# Designing a minibinder against a DUF3791 domain protein

The target was the DUF3791 domain-containing protein from Treponema primitia.

Target sequence: MSDTHPKQADLESLRKESLEKDIIAIIANKANIDVRVAMDIYFHSSLSVQIDGGVYGIQYLDARYLADDLMENESELFAKLVD

Starting binder sequence: SREGERKLAALVAGFERLIEESKNPEVVQNARRALRIGRIWAEFGFPAKDIYEALLPLYRRTVALYRQ

A model of the two together, with the target as the first chain:
Amino acid sequence: MSDTHPKQADLESLRKESLEKDIIAIIANKANIDVRVAMDIYFHSSLSVQIDGGVYGIQYLDARYLADDLMENESELFAKLVD
Amino acid sequence: SREGERKLAALVAGFERLIEESKNPEVVQNARRALRIGRIWAEFGFPAKDIYEALLPLYRRTVALYRQ
Repeated sequence: MSDTHPKQADLESLRKESLEKDIIAIIANKANIDVRVAMDIYFHSSLSVQIDGGVYGIQYLDARYLADDLMENESELFAKLVD
Repeated sequence: SREGERKLAALVAGFERLIEESKNPEVVQNARRALRIGRIWAEFGFPAKDIYEALLPLYRRTVALYRQ
């Protein structure tokens, strides 16, 4: 009681953040874009909302699979990279 | 820089206060999302001032929601 409550949400947040960082790094590399641009794309995606909510246990899937899924299923987010 | 670090720390504390004080789940969810974004920026090694600038609009929107 005298100490701060360790929350289950804190452990889940760390797992999600590690996954999210990996996804962002993978899409930045595959699309050959700056990581800031990749972060902007990712945080506008439906995938980021799904991972935050833990929908269907998506946060336990492989980062490479999820990055490929993002690029295929939300390819419109990447369209503005082409001039 | 140390100024950017102080500004970011104050902003993070502001989000944490919103999480503790708000009974609106939308406010709490928005504040937690913003803190998650900030930590990922930090994991990529961005300077604190860049993170502060990225999070400040999220904070303003969350405060506006809190005040409704």

All structures and binding outcomes described here were computed, not measured.

## The middle of helix 2

With R36Y+I40Y, the first trial, the binder likely ranked far below the starting design, which remained the parent sequence. In helix 2, binder R36 had formed salt bridges with target E20 and D52, while binder I40 lay against target E20 and F43. The variant could not be placed reliably. Losing a positive charge beside acidic residues is a plausible cause, though either bulky ring might also have crowded the interface.

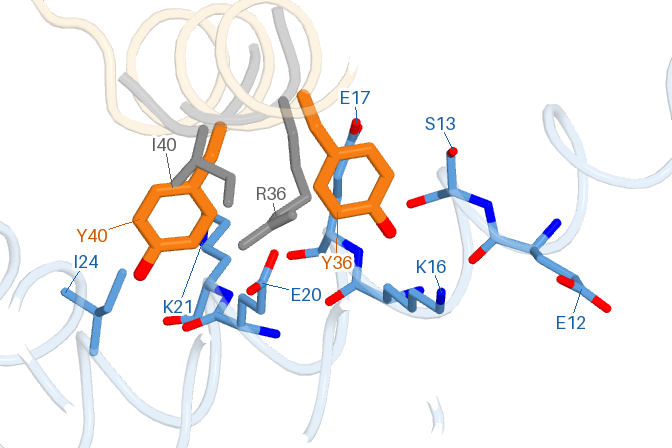
R36Y+I40Y laid onto the parent's pose near target E17, E20, K21 and I24, with old side chains gray, new ones orange and target residues blue. These views use one predicted model apiece and draw its polar contacts as dashes; the text follows the consensus of the predictions, so the two can differ.

When N30A+R39N+D50E was made, the binder was predicted to bind better, and this became the parent sequence. Binder N39 replaced arginine's salt bridge to target E17 with a hydrogen bond, so a neutral polar group seemed sufficient there. In helix 3, binder E50 kept the salt bridge to target R36, and position 30 made no consistent contact. The gain could not be assigned to any one mutation.

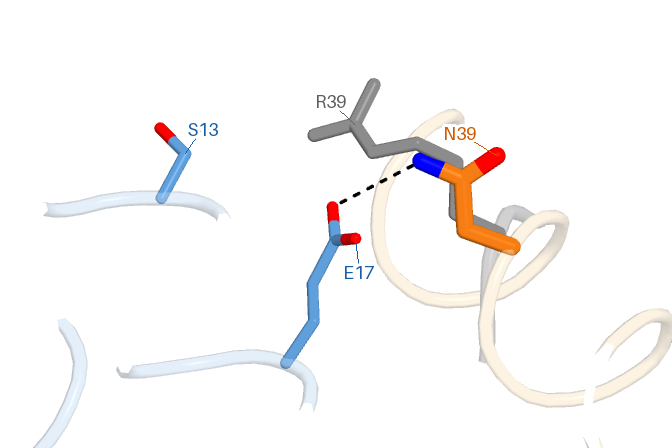
Binder R39N beside target S13 and E17.

## Along helix 2 and into the loop

The modelled interaction between the target and the R36H+W41E+F44M variant suffered badly, and no dependable pose emerged. Binder W41 had rested on target R36 and M39, and binder F44 on a largely nonpolar patch formed by target K21, I24, A25, V35 and M39. Removing those rings probably cost packing, while histidine, shorter than arginine and mostly neutral, was unlikely to preserve the salt bridges of binder R36.

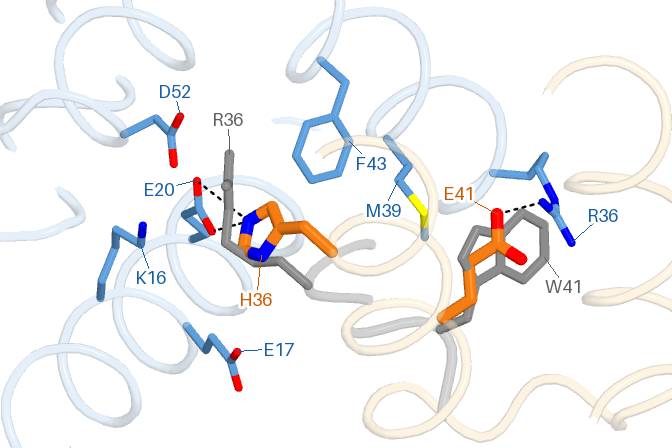
Binder R36H+W41E with target E20, R36, M39 and D52.

Introducing R33E+F46I sharply lowered predicted binding and left the pose uncertain. Binder R33 had hydrogen-bonded to the backbone of target F43, and F46, in the binder's loop, had touched target V35 and R36. Glutamate cannot donate that hydrogen bond and may have been repelled by the acidic surface nearby, but this trial could not separate its effect from loss of the ring.

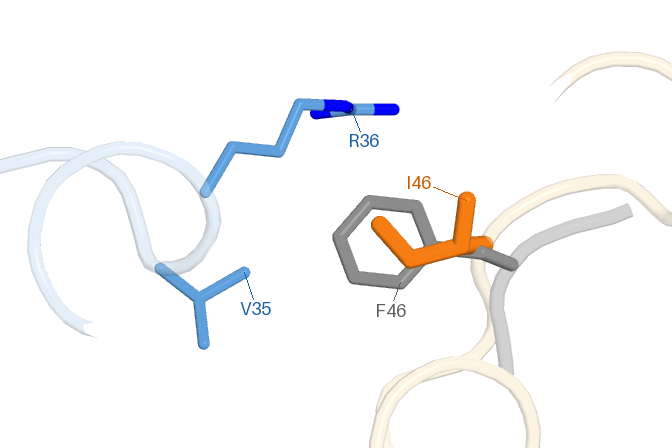
Binder F46I next to target V35 and R36.

Benchmarked against the parent sequence, the Q29Y+R33K variant ranked higher for predicted binding and was carried forward. Binder K33 kept the hydrogen bond to the backbone of target F43 and also packed against that residue, as suits an amine on a flexible hydrocarbon stem. Binder Y29, like the glutamine before it, only grazed target D52. The added packing may have helped, although it was not tested alone.

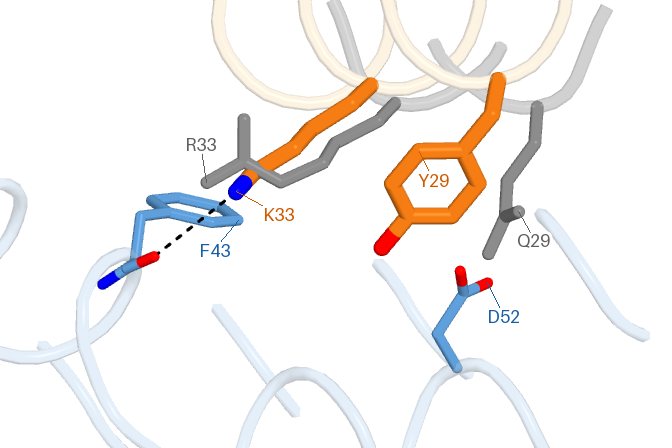
Binder Q29Y+R33K with target F43 and D52.

## The salt bridges and the nonpolar patch

With R36E+E50Q, the binder likely fell far below the parent sequence, and its position on the target was unresolved. The first mutation put a negative charge where arginine had paired with target E20 and D52. The second neutralized the binder's partner for target R36. Repulsion at one site and a lost ion pair at the other would reasonably explain the drop.

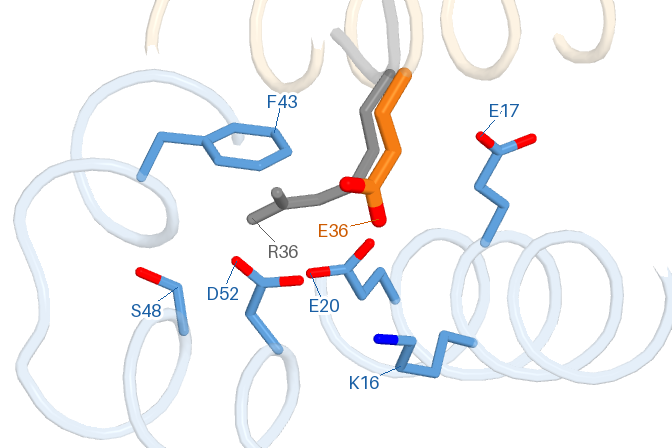
Binder R36E laid onto the parent's pose near target E17, E20 and D52.

Once R36Y+E43D+F44E was made, the binder was expected to bind much worse. No convincing complex formed. Besides giving up the salt bridges of binder R36, the variant offered a carboxylate to the patch around target I24 and V35, where burying a charge should be costly. E43D shortened the binder side chain that had touched target K21 but retained its negative charge, previously close to target E17.

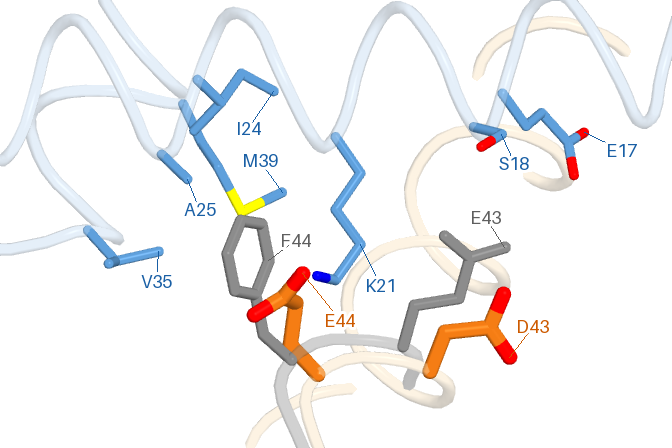
Binder E43D+F44E laid onto the parent's pose, with target E17, K21, I24, V35 and M39.

The predicted interaction benefited from W41M+I51T, which gave the next parent sequence. Binder M41 packed on target R36 and M39 as tryptophan had, suggesting that a flexible nonpolar chain could stand in for the large ring. Binder position 51 had no regular contact before or after. Elsewhere, binder R36 stopped packing on target E20, and binder F44 on target M39, so the contacts did not explain the improvement.

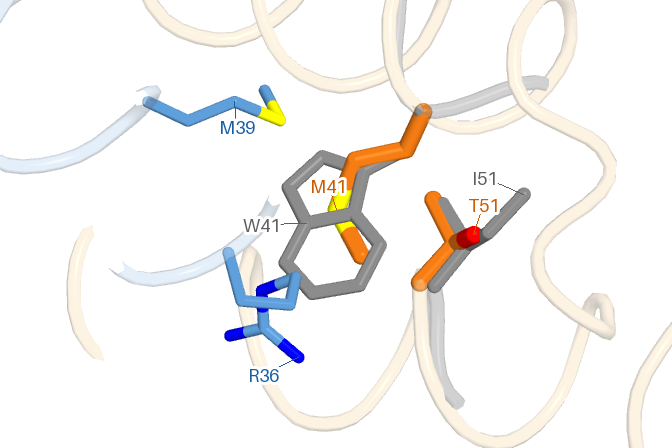
Binder W41M+I51T with target R36 and M39.

## The edges of the interface

Introducing Y29Q+F46I left predicted binding about the same, and the parent sequence was retained. Binder Q29 lost tyrosine's glancing contact with target V49 and D52, while binder I46 reached target R36 but not V35. Binder R32 gained a salt bridge to target D10, perhaps offsetting losses such as the hydrogen bond from binder K33 to target F43. Tolerance of F46I here pointed to R33E as the likelier problem in their earlier pairing, although the background had changed.

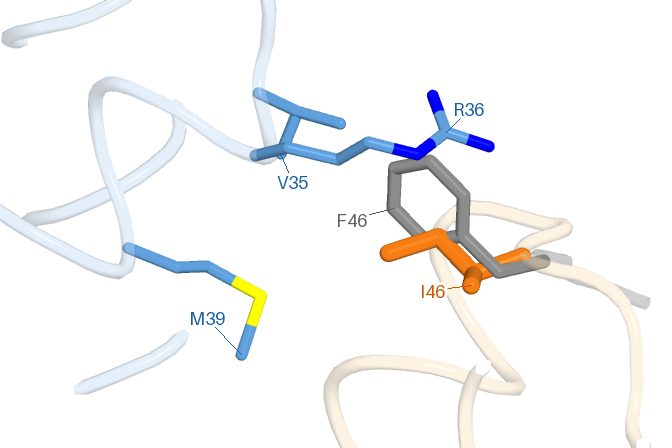
Binder F46I with target V35, R36 and M39.

Measured against the parent sequence by prediction, the K23D+Y29Q variant ranked higher for binding and replaced it. This time binder Q29 packed against target D52 and hydrogen-bonded to it, a natural pairing of amide and carboxylate. Binder R32 again found target D10, binder R36 moved toward target S13 and K16, and binder K33 lost its hydrogen bond. Loop position 23 of the binder made no steady contact, so any contribution was probably indirect. Since Y29Q had just appeared in a tie, it could not take sole credit.

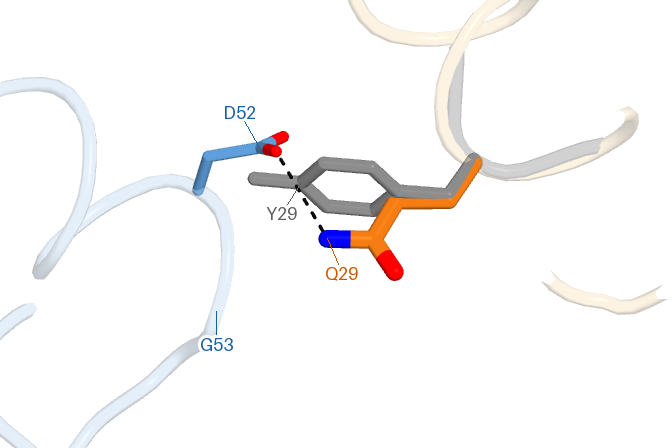
Y29Q near target D52 and G53, with the old binder laid onto the new pose.

With E16Y+Q29T+R36H, the binder likely ranked far beneath the parent sequence, and it found no reliable pose. Binder position 16, in helix 1, had not engaged the target, but binder Q29 and R36 had both held target D52. Threonine may have been too short to keep the hydrogen bond, and histidine presumably lacked the reach and charge to bridge target E20 and D52.

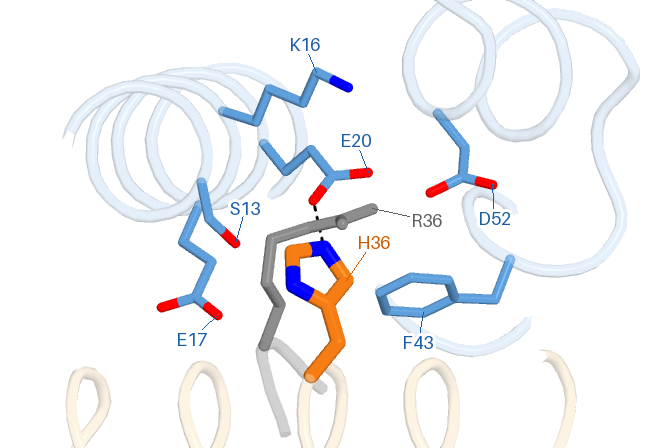
Binder R36H among target S13, K16, E17, E20 and D52.

## The end of helix 2 and the loop

When M41A+E43R+F46W was made, the binder was predicted to bind far worse. Binder A41 scarcely reached target M39, where methionine had packed, and binder W46 kept target R36 and M39 but lost V35. Binder R43 added a hydrogen bond to the backbone of target L14 and packing on target E17 and S18. At the other end, however, binder Q29 and R32 released target D52 and D10. The helix may have settled differently, with new contacts that did not repay those losses.

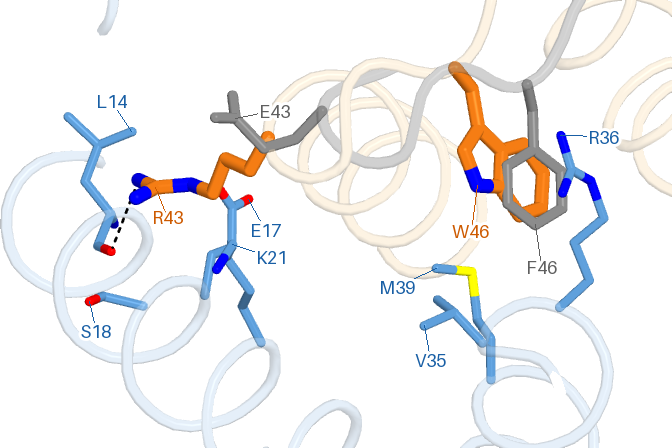
Binder E43R+F46W with target L14, E17, K21, V35, R36 and M39.

The computed interaction between the target and the E43Q+F44N variant suffered heavily. Binder Q43 stayed on target K21 and gained a hydrogen bond to target E17. Binder N44, though, touched only target V35, abandoning K21, I24, A25 and M39. The likeliest reading was that a small polar amide could not cover the nonpolar surface that phenylalanine had buried.

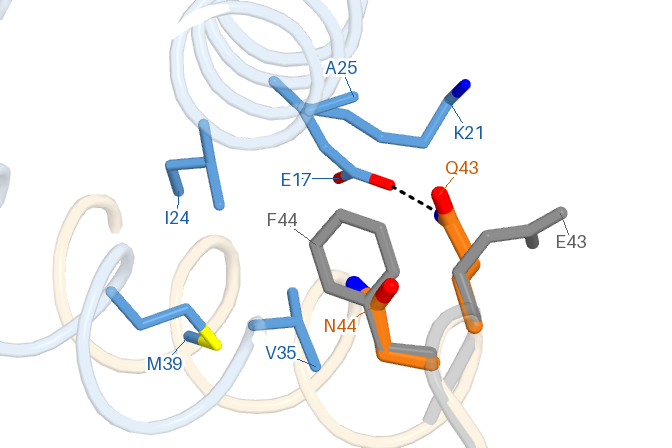
Binder E43Q+F44N with target E17, K21, I24, A25, V35 and M39.

Introducing K33L+F44N+E50Y greatly lowered expected binding, leaving no trustworthy pose to inspect. Binder K33 had lain against target F43 and D52, and binder E50 had paired with target R36. Both charges were now gone, along with the ring at binder position 44. The result was consistent with the previous F44N trial, but any of these mutations could have contributed.

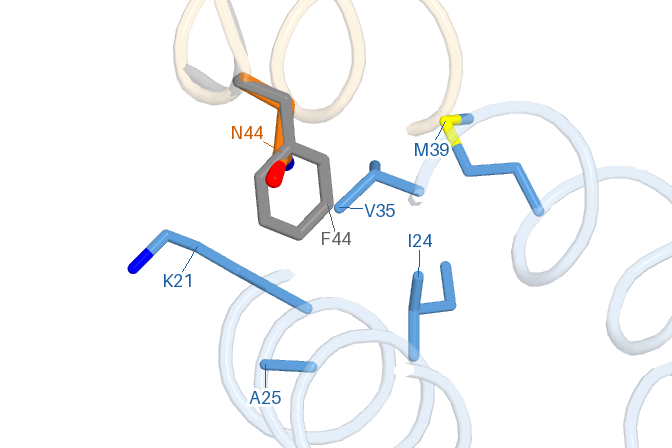
Binder F44N laid onto the parent's pose beside target K21, I24, A25, V35 and M39.

Compared with the parent sequence, the L11V+E43S+F46I+Y66H variant ranked higher for predicted binding and became the new parent. Binder S43 still touched target K21, while binder I46 kept target R36 and gave up V35 and M39. Binder positions 11 and 66 had no stable target contact. Removing an acid near target E17 may have helped, but the contacts offered no clear explanation. E43R and E43Q had also removed that charge, so any such benefit had not been enough to rescue those variants.

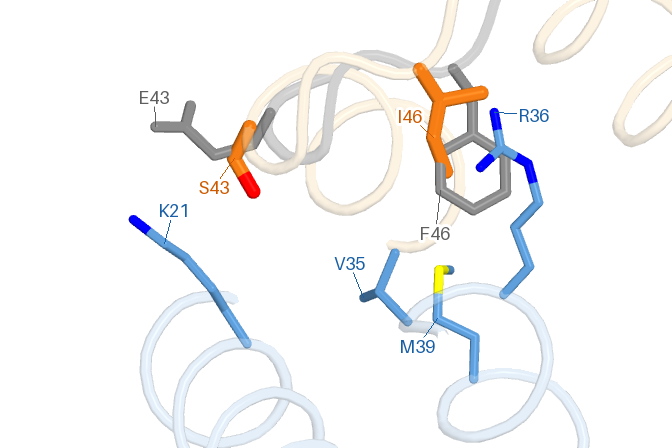
Binder E43S+F46I with target K21, V35, R36 and M39.

## The core of the interface and its flanks

With R36W+F44L, the binder likely ranked far below the parent sequence and could not be positioned with confidence. Tryptophan offered bulk but no charge for target E20 and D52, the salt-bridge partners of binder R36. Leucine kept binder position 44 nonpolar, but may have been too small to span the patch from target K21 to M39.

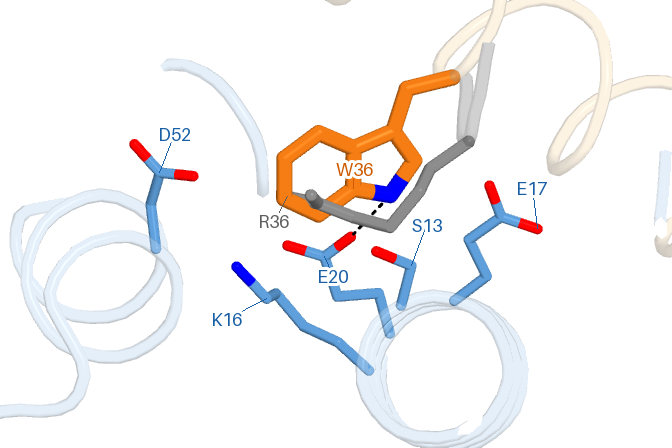
Binder R36W among target S13, K16, E17, E20 and D52.

After K33L+E50R was made, the binder was expected to bind much worse. Binder L33 still packed on target F43, whereas binder R50 put a positive charge beside target R36, where glutamate had formed a salt bridge. The link from binder R32 to target D10 also disappeared. Charge reversal was the most obvious suspect, although it was not isolated from the loss of lysine.

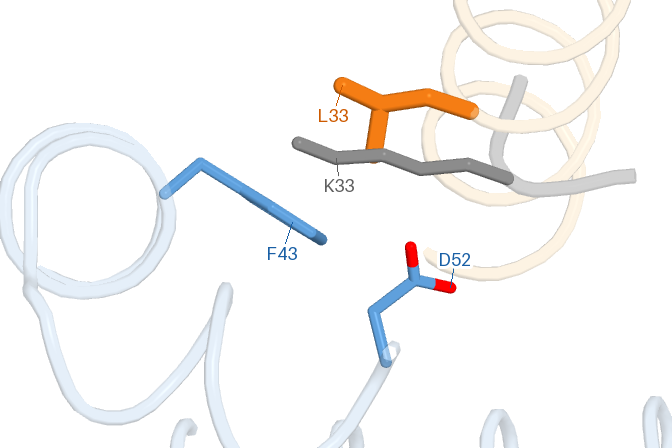
Binder K33L beside target F43 and D52.

The modelled interaction with the V11I+F44L+I46Y variant suffered severely, and no credible pose remained. Binder V11 had made no steady contact, while binder F44 had covered the nonpolar patch and binder I46 had leaned on target R36. Here F44L accompanied a large drop even with binder R36 intact, suggesting that hydrophobicity alone was insufficient at position 44. A poor fit of tyrosine in the loop could not be excluded.

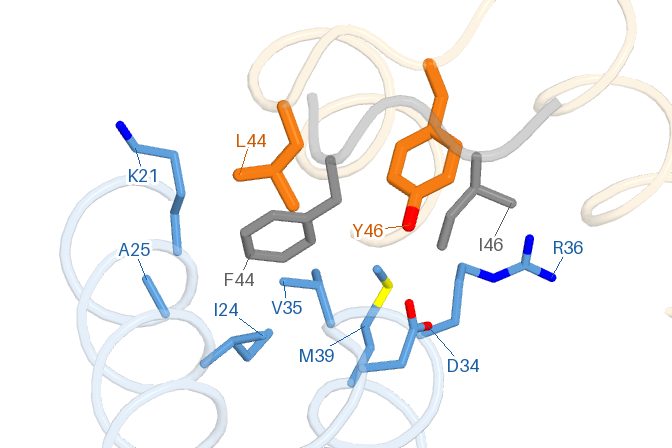
Binder F44L+I46Y with target K21, I24, A25, V35, R36 and M39.

## The whole interface

The best design overall came from the L11V+E43S+F46I+Y66H trial and ranked far above the start for predicted binding. In all, it carried L11V+K23D+N30A+R33K+R39N+W41M+E43S+F46I+D50E+I51T+Y66H, with position 29 back at glutamine.

Final binder sequence: SREGERKLAAVVAGFERLIEESDNPEVVQAARKALRIGNIMASFGIPAKETYEALLPLYRRTVALHRQ

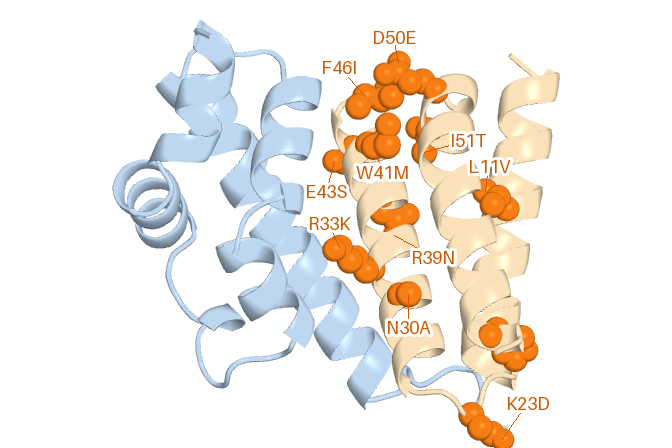
The final complex, with the target pale blue, the binder pale orange and side chains that differ from the start as orange spheres.

The predictions favored a binder with arginine at 36 to bridge target E20 and D52, phenylalanine at 44 to cover target K21, I24, A25, V35 and M39, and an acid at 50 to pair with target R36. Every variant that abandoned one of these features fared far worse, although each carried other mutations too.

Around them, the favored binder placed nonpolar I37 on target F43, I40 against target I24 and its neighbours, and M41 on target M39. Its polar contacts faced acids, with binder Q29 meeting target D52, binder R32 meeting target D10, and binder N39 meeting target E17. Lysine at binder position 33, a small serine at 43, and either isoleucine or phenylalanine at 46 were all accommodated.

The predictions disfavored designs with an aromatic or acidic residue at binder position 36, a polar or aliphatic replacement at 44, or a neutral or positive residue at 50. More tentatively, they argued against glutamate or leucine at 33, alanine or glutamate at 41, and rings larger than phenylalanine at 46.